Q: The target is bacterial large ribosomal subunit protein bL21.

Target sequence: MYAIFEDGSHQFRAREGDLITVDRRDGDDGDEIVFDKVLLLAGTDGEPTIGTPLVAGAKVVAKVVRQFRAKKIVIRKFRRRKGYRRKRGHRQSYTTVQITRIQPS

Starting minibinder: SLMYILERLKRFLRERPSPDHSVNAFANGNDGVIIMKKGGQKIIILFDYRKRRAWIFMALVKDPNFKRIAKQAFELAKERLQ

Structure prediction before any mutation:
């Protein structure tokens, strides 16, 4: 069985045991996170459950595995006309979670 | 194959430059899901190859061009079920 859930503007496919990286969520390692924007449930012998727009009562439960920030390669473009240099780094924060269970409702 | 259909859909959406379009696809050998978004509009196409069934679901769809694209995608996917 798997679920498709939405977190922010992104969709994820979740199966029990999967490691998934999402935009930062508060929590320490081992803390429980619940994703409740479930778009569909499928991957069983039964009929798939399609949300209208969400599957009511369905949840994807996960635990925090780590918190980290993306390491950005700083690209320096030196432009002699302007005579200045700017170091621009942006580090997006992420949370890696492991899916512990999928609750159909 | 379902991957062929998905790549054609992604190409079609990219050929109409719009930053608010997205296509995501999740597929295995038995089933597949296509999720298309444009602004706040959402279309989900689900396929079950073993049951030879397909579903199309539209949420808040008002743009007739987006609806037309989604129906084209659905018809292409249904051809695979035959």

A: Every structure and outcome discussed here is a computational prediction, not a laboratory measurement.

Q: With the starting binder as the template, what does changing its phenylalanine 26 to lysine do?

A: The variant underperforms in silico. Phe26, on the binder's first strand, rests against the target's Ile4, Gln11, Phe12 and Arg13. With lysine, the binder cannot be placed reliably, perhaps because a flexible, charged chain is a poor replacement for a broad nonpolar ring.

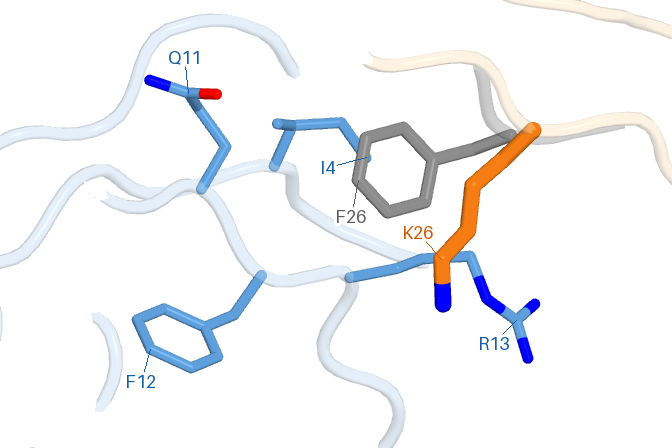
Phenylalanine 26 to lysine, overlaid on the template's pose, with the old side chain gray, the new one orange and target Ile4, Gln11, Phe12 and Arg13 blue. In every panel, a dashed line is a polar contact in that particular model; the text follows the consensus of the predictions, so the two can differ.

Q: What about leucine 46 to glutamate, on the third strand?

A: It is expected to hurt. The binder's Leu46 lies against target Pro48 and Ile50, a nonpolar patch where an acid would probably shed water without finding a partner. The variant's docking is uncertain.

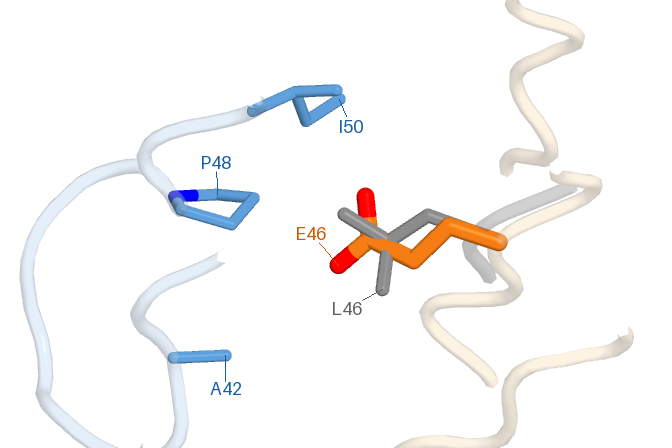
Leucine 46 to glutamate, overlaid on the template's pose, near target Ala42, Pro48 and Ile50.

Q: And valine 33 to phenylalanine, on the second strand?

A: That ranks worse. The binder's Val33 only grazes target Tyr2 and Leu40, but light contact need not mean room for a ring. No dependable pose emerges, so crowding remains a guess.

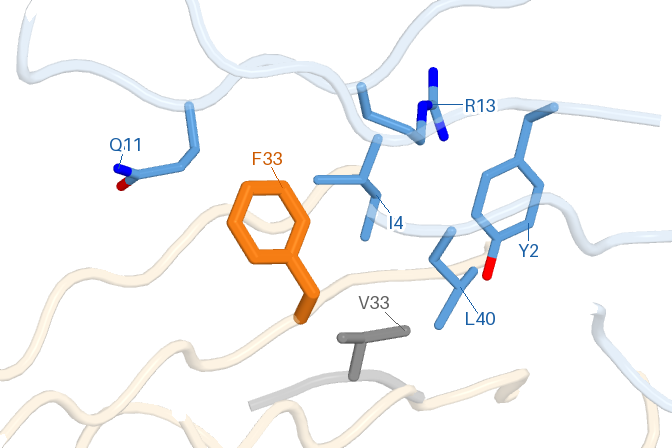
Valine 33 to phenylalanine, near target Tyr2, Ile4 and Leu40.

Q: How does valine 33 to methionine fare?

A: It also underperforms, again with uncertain docking. Since a flexible chain loses ground too, the position may prefer valine's compact, branched shape, which generally suits strands.

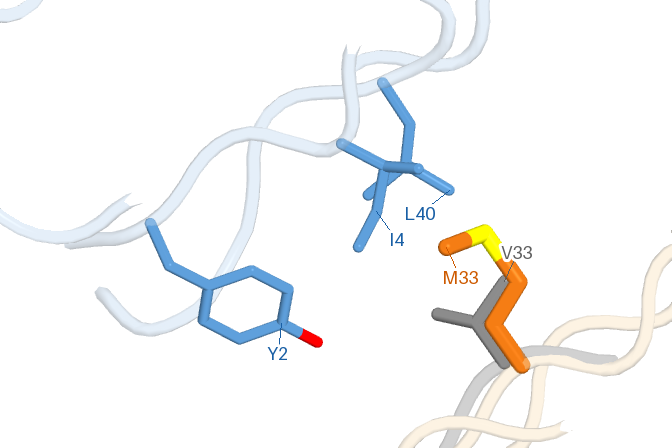
Valine 33 to methionine, overlaid on the template's pose, near target Tyr2, Ile4 and Leu40.

Q: What happens with phenylalanine 26 to arginine?

A: It is predicted to be harmful. The ring that covers target Ile4, Gln11, Phe12 and Arg13 is gone, and the complex has no convincing arrangement. As with lysine, a positive charge beside target Arg13 may add to the cost.

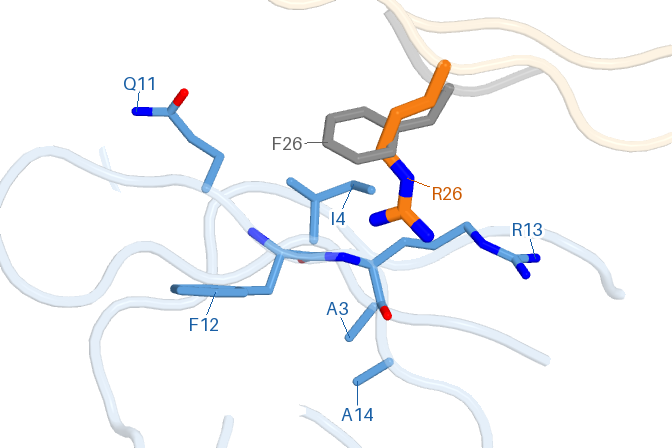
Phenylalanine 26 to arginine, overlaid on the template's pose, near target Ile4, Gln11, Phe12 and Arg13.

Q: And isoleucine 44 to valine, on the third strand?

A: This is predicted to be harmless but no better, so the template stays. The smaller side chain touches target Ile50 instead of Leu40. Binder Ile35 picks up that leucine, and binder Lys42 hydrogen bonds to the target backbone at Gly51 and Pro53, possibly compensating for the lost bulk.

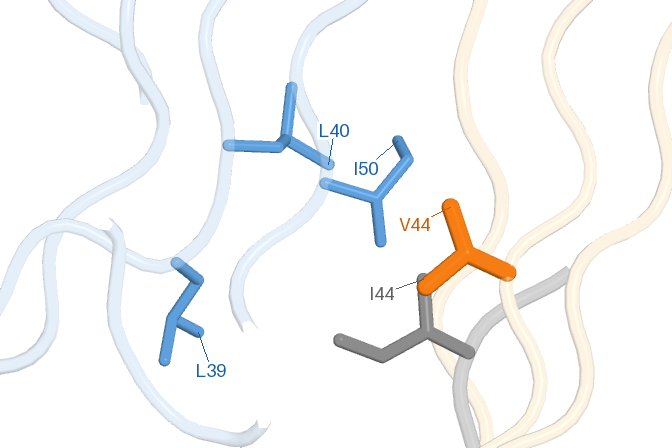
Isoleucine 44 to valine, near target Leu39, Leu40 and Ile50.

Q: What does asparagine 28 to aspartate do, on the first strand?

A: The modelled interface improves, and this variant becomes the template. Binder Asn28 only brushes target Arg15, whereas aspartate lies against target Arg13 and forms salt bridges with both arginines. Either the closer fit or the complementary charge could account for the gain.

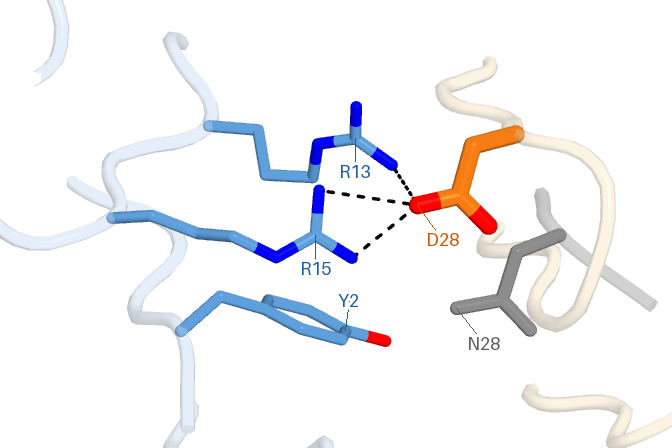
Asparagine 28 to aspartate, near target Tyr2, Arg13 and Arg15.

Q: And phenylalanine 57 to histidine, on the fourth strand?

A: It outperforms the template in silico and is carried forward. Histidine keeps the contact with target Ile50 and adds Thr52, whose hydroxyl may suit a more polar ring. Elsewhere, binder Asp31 gains a hydrogen bond to target Tyr2, and binder Val33 meets target Ile4.

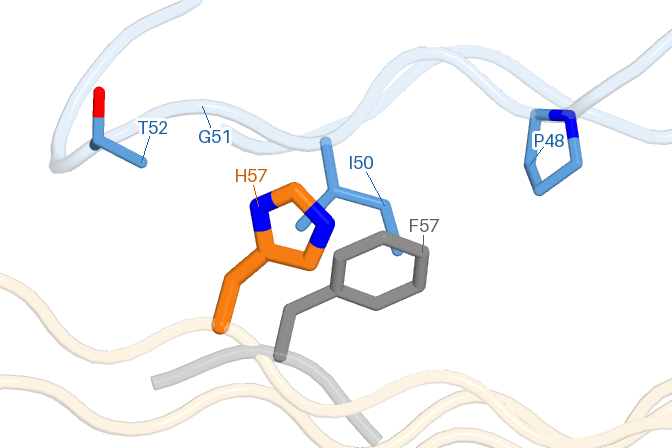
Phenylalanine 57 to histidine, near target Ile50 and Thr52.

Q: What about lysine 51 to arginine, in a binder loop?

A: It ranks worse. Both residues hydrogen bond to the backbone of target Asp45, and arginine adds packing and a salt bridge there. These contacts do not explain the decline.

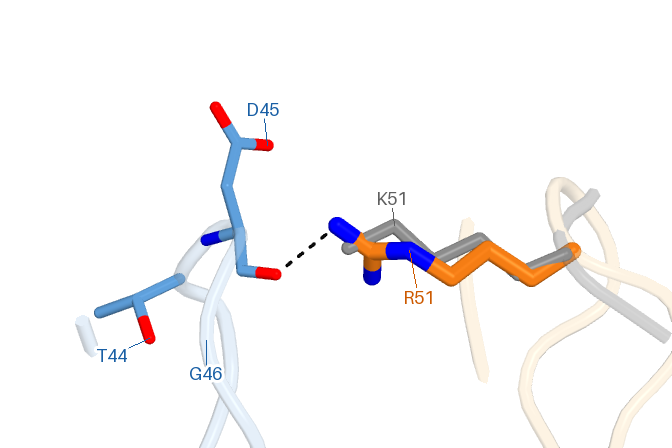
Lysine 51 to arginine, near target Thr44, Asp45 and Gly46.

Q: How does lysine 42 to glutamine do, on the third strand?

A: It ranks far better and becomes the template. Lysine forms a salt bridge with target Glu6 and touches Leu39. Glutamine instead sits against target Pro53 and hydrogen bonds to its backbone, while binder Leu60 also reaches that proline. The neutral amide seems to help seat the binder on this target loop.

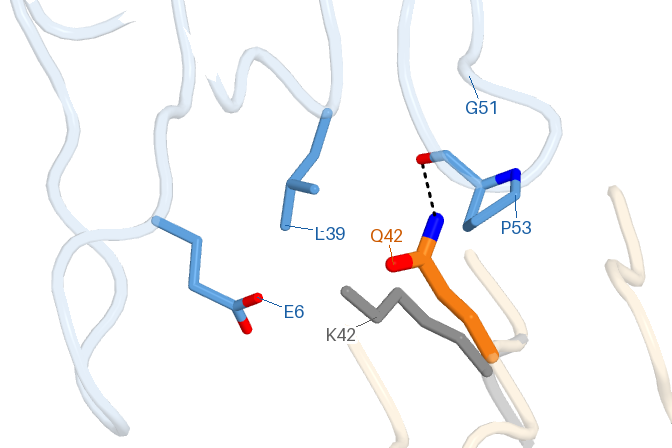
Lysine 42 to glutamine, near target Glu6, Leu39 and Pro53.

Q: And glutamine 42 to methionine?

A: The modelled interface deteriorates sharply. Methionine cannot donate that hydrogen bond, and it leaves target Pro53 for Leu39. Binder Leu60 loses the proline too, and binder Ile35 and Ile44 lose target Leu39, although binder Leu46 gains target Ile50. This suggests that glutamine's amide matters more than its length.

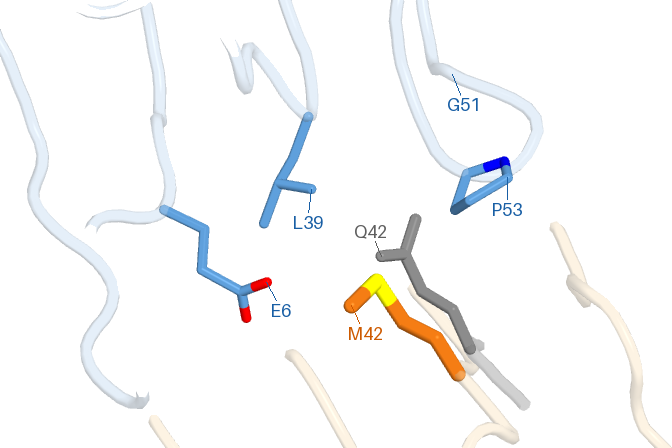
Glutamine 42 to methionine, near target Leu39 and Pro53.

Q: What of a trial pairing asparagine 24 to serine with aspartate 28 to alanine?

A: It ranks about level, leaving the template unchanged. On the first strand, serine preserves the hydrogen bond to target Gln11. Alanine still touches target Tyr2 and Arg13 but gives up the salt bridges, while the backbone of binder Ala27 gains a hydrogen bond to that arginine. The charge therefore looks dispensable, at least in this pairing.

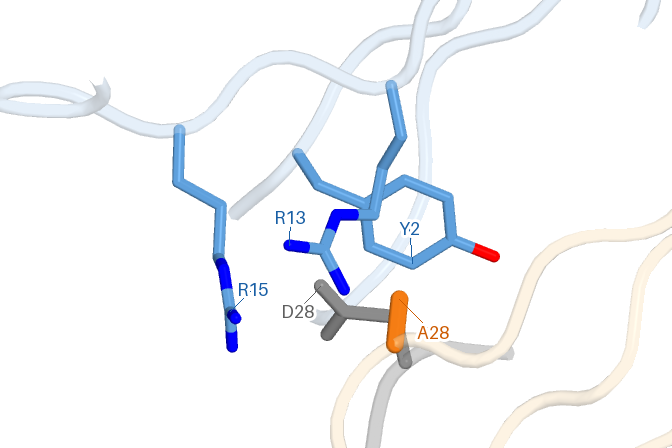
Aspartate 28 to alanine, near target Tyr2, Arg13 and Arg15.

Q: And aspartate 31 to tyrosine, on the second strand?

A: It is expected to hurt badly. Binder Asp31 both touches and hydrogen bonds to target Tyr2, whereas the new ring lies against target Pro48. Binder Trp55 also loses its hydrogen bond to target Glu47. The new packing apparently cannot repay these losses.

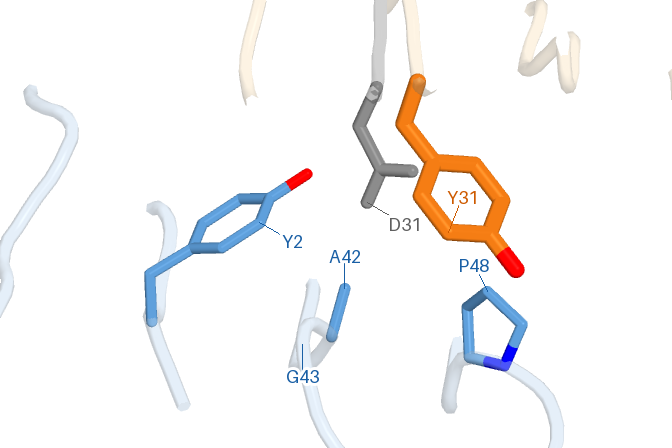
Aspartate 31 to tyrosine, near target Tyr2 and Pro48.

Q: What about aspartate 31 to asparagine?

A: This underperforms in silico. The packing and hydrogen bond with target Tyr2 survive, and binder Ala27 gains a backbone hydrogen bond to target Arg13. A carboxylate may be the better partner for tyrosine, but the contacts alone do not settle it.

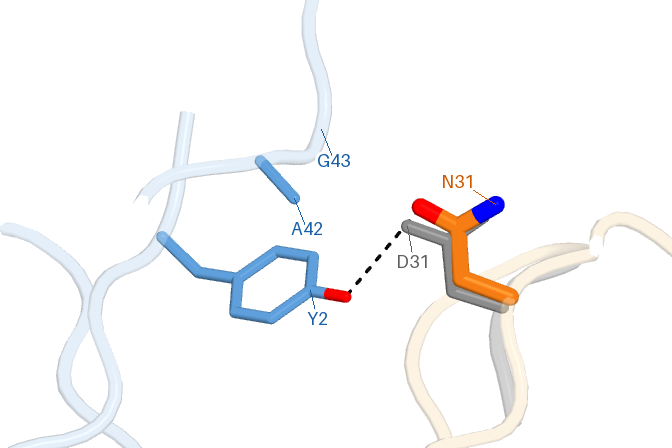
Aspartate 31 to asparagine, near target Tyr2, Ala42 and Gly43.

Q: How does alanine 27 to threonine fare, on the first strand?

A: The substitution is predicted to be harmful. Alanine scarcely reaches target Arg13, while threonine makes a backbone hydrogen bond to it. However, binder Asp28 comes away from target Tyr2, which may outweigh the new bond.

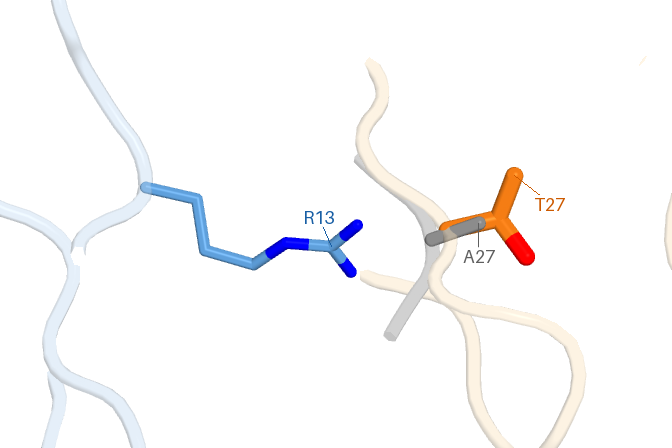
Alanine 27 to threonine, near target Arg13.

Q: And aspartate 28 to glutamate together with aspartate 31 to phenylalanine?

A: The pair ranks far worse. Glutamate retains the salt bridges to target Arg13 and Arg15 but no longer packs against the latter. Phenylalanine trades target Tyr2 for Pro48. That echoes tyrosine at the same position, though this trial cannot separate the substitutions.

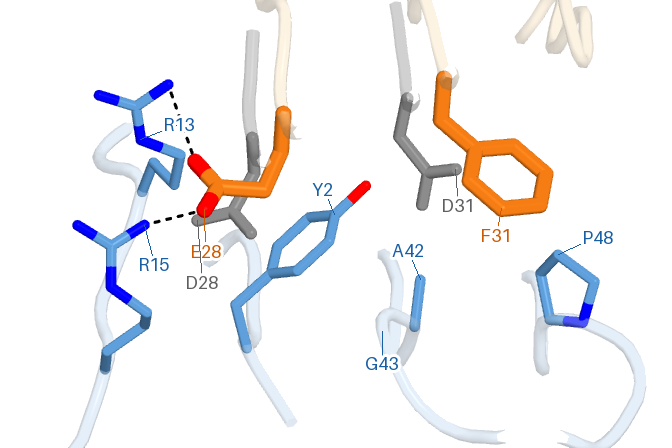
Aspartate 28 to glutamate and aspartate 31 to phenylalanine, near target Tyr2, Arg13, Arg15 and Pro48.

Q: What about tryptophan 55 to lysine with arginine 80 to leucine?

A: Together they are predicted to be helpful, and both enter the template. On the fourth strand, binder Trp55 hydrogen bonds to target Glu47 and covers Pro48 and Ile50. Lysine instead forms a salt bridge with that glutamate, while binder Arg53 loses its own. Position 80, on the binder's second helix, has no consistent target contact with either residue. The new charge pair may help, but neither substitution is assessed alone.

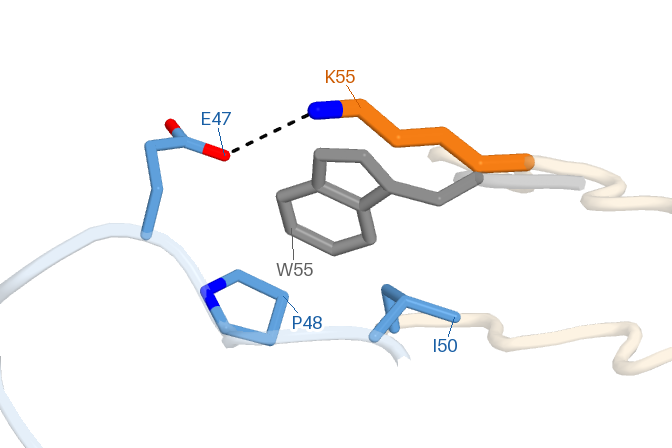
Tryptophan 55 to lysine, near target Glu47, Pro48 and Ile50.

Q: And asparagine 24 to histidine with isoleucine 44 to phenylalanine?

A: This variant underperforms by a wide margin in silico. Histidine keeps the hydrogen bond to target Gln11 and adds packing, while phenylalanine holds target Ile50 but loses Leu39. Binder Phe26 parts from target Arg13, and binder Ala59 and Leu60 from target Pro53. Extra bulk at either position may wedge the surfaces apart.

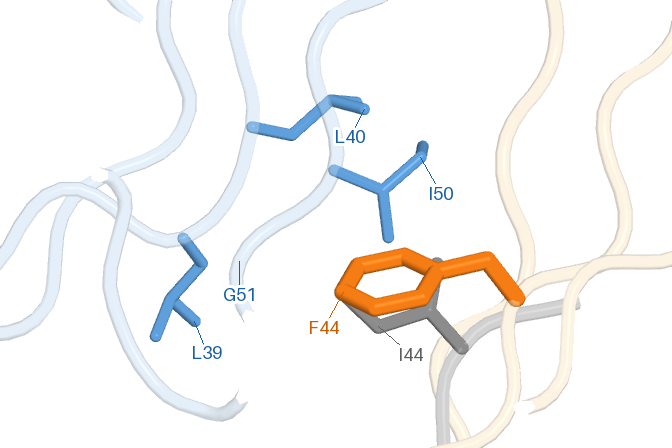
Isoleucine 44 to phenylalanine, near target Leu39, Leu40 and Ile50.

Q: What does phenylalanine 26 to aspartate do alongside isoleucine 35 to methionine?

A: The combination is expected to hurt greatly. It removes the binder's Phe26 ring and alters its second-strand contact with target Ile4 and Leu39, leaving no trustworthy pose. Losing the ring is a plausible cause, given the other substitutions there, but methionine may contribute.

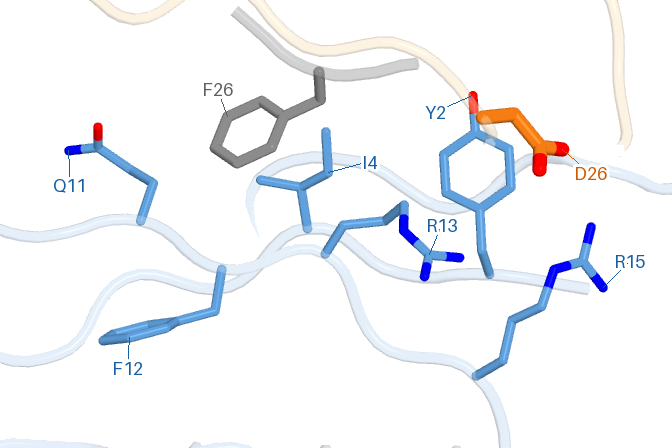
Phenylalanine 26 to aspartate, overlaid on the template's pose, near target Ile4, Gln11, Phe12 and Arg13.

Q: Which design ranks best overall?

A: The one combining asparagine 28 to aspartate, lysine 42 to glutamine, tryptophan 55 to lysine, phenylalanine 57 to histidine and arginine 80 to leucine. It ranks far better than the start, and its interface is predicted with confidence.

Its sequence: SLMYILERLKRFLRERPSPDHSVNAFADGNDGVIIMKKGGQQIIILFDYRKRRAKIHMALVKDPNFKRIAKQAFELAKELLQ

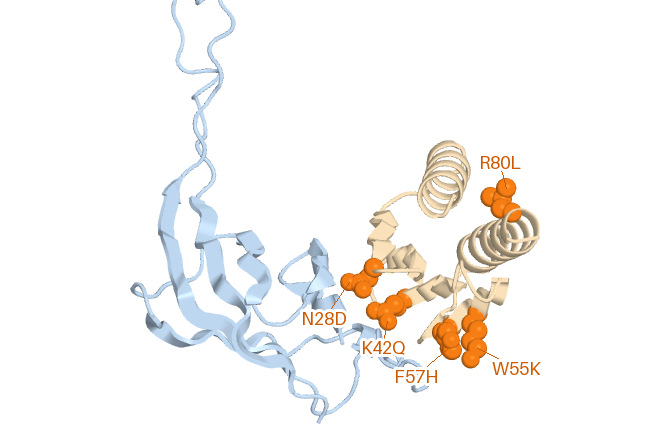
The final complex, with the target pale blue, the binder pale orange and side chains that differ from the start as orange spheres.

Q: What does this target want from a binder?

A: The predictions favor a nonpolar center. Binder Phe26 lies over target Ile4 and Gln11 through Arg13, while the binder's aliphatic Val33, Ile35, Ile44 and Leu46 cover target Ile4, Leu39, Leu40, Pro48 and Ile50.

Around it, they favor specific polar partners: the Gln42 amide at target Pro53, the Asp31 carboxylate at target Tyr2, the His57 ring at target Ile50, and a small hydrogen-bonding residue at position 24 for target Gln11. Binder Asp28 suits target Arg13 and Arg15, though its charge may be optional. Binder Lys55 complements target Glu47, with support only from a paired substitution.

They argue against charge at binder positions 26 and 46, larger side chains at 33, aromatic rings at 31, methionine at 42, and enlarging 24 and 44 together. Added contacts alone, as with arginine at binder position 51, do not ensure a better predicted interface.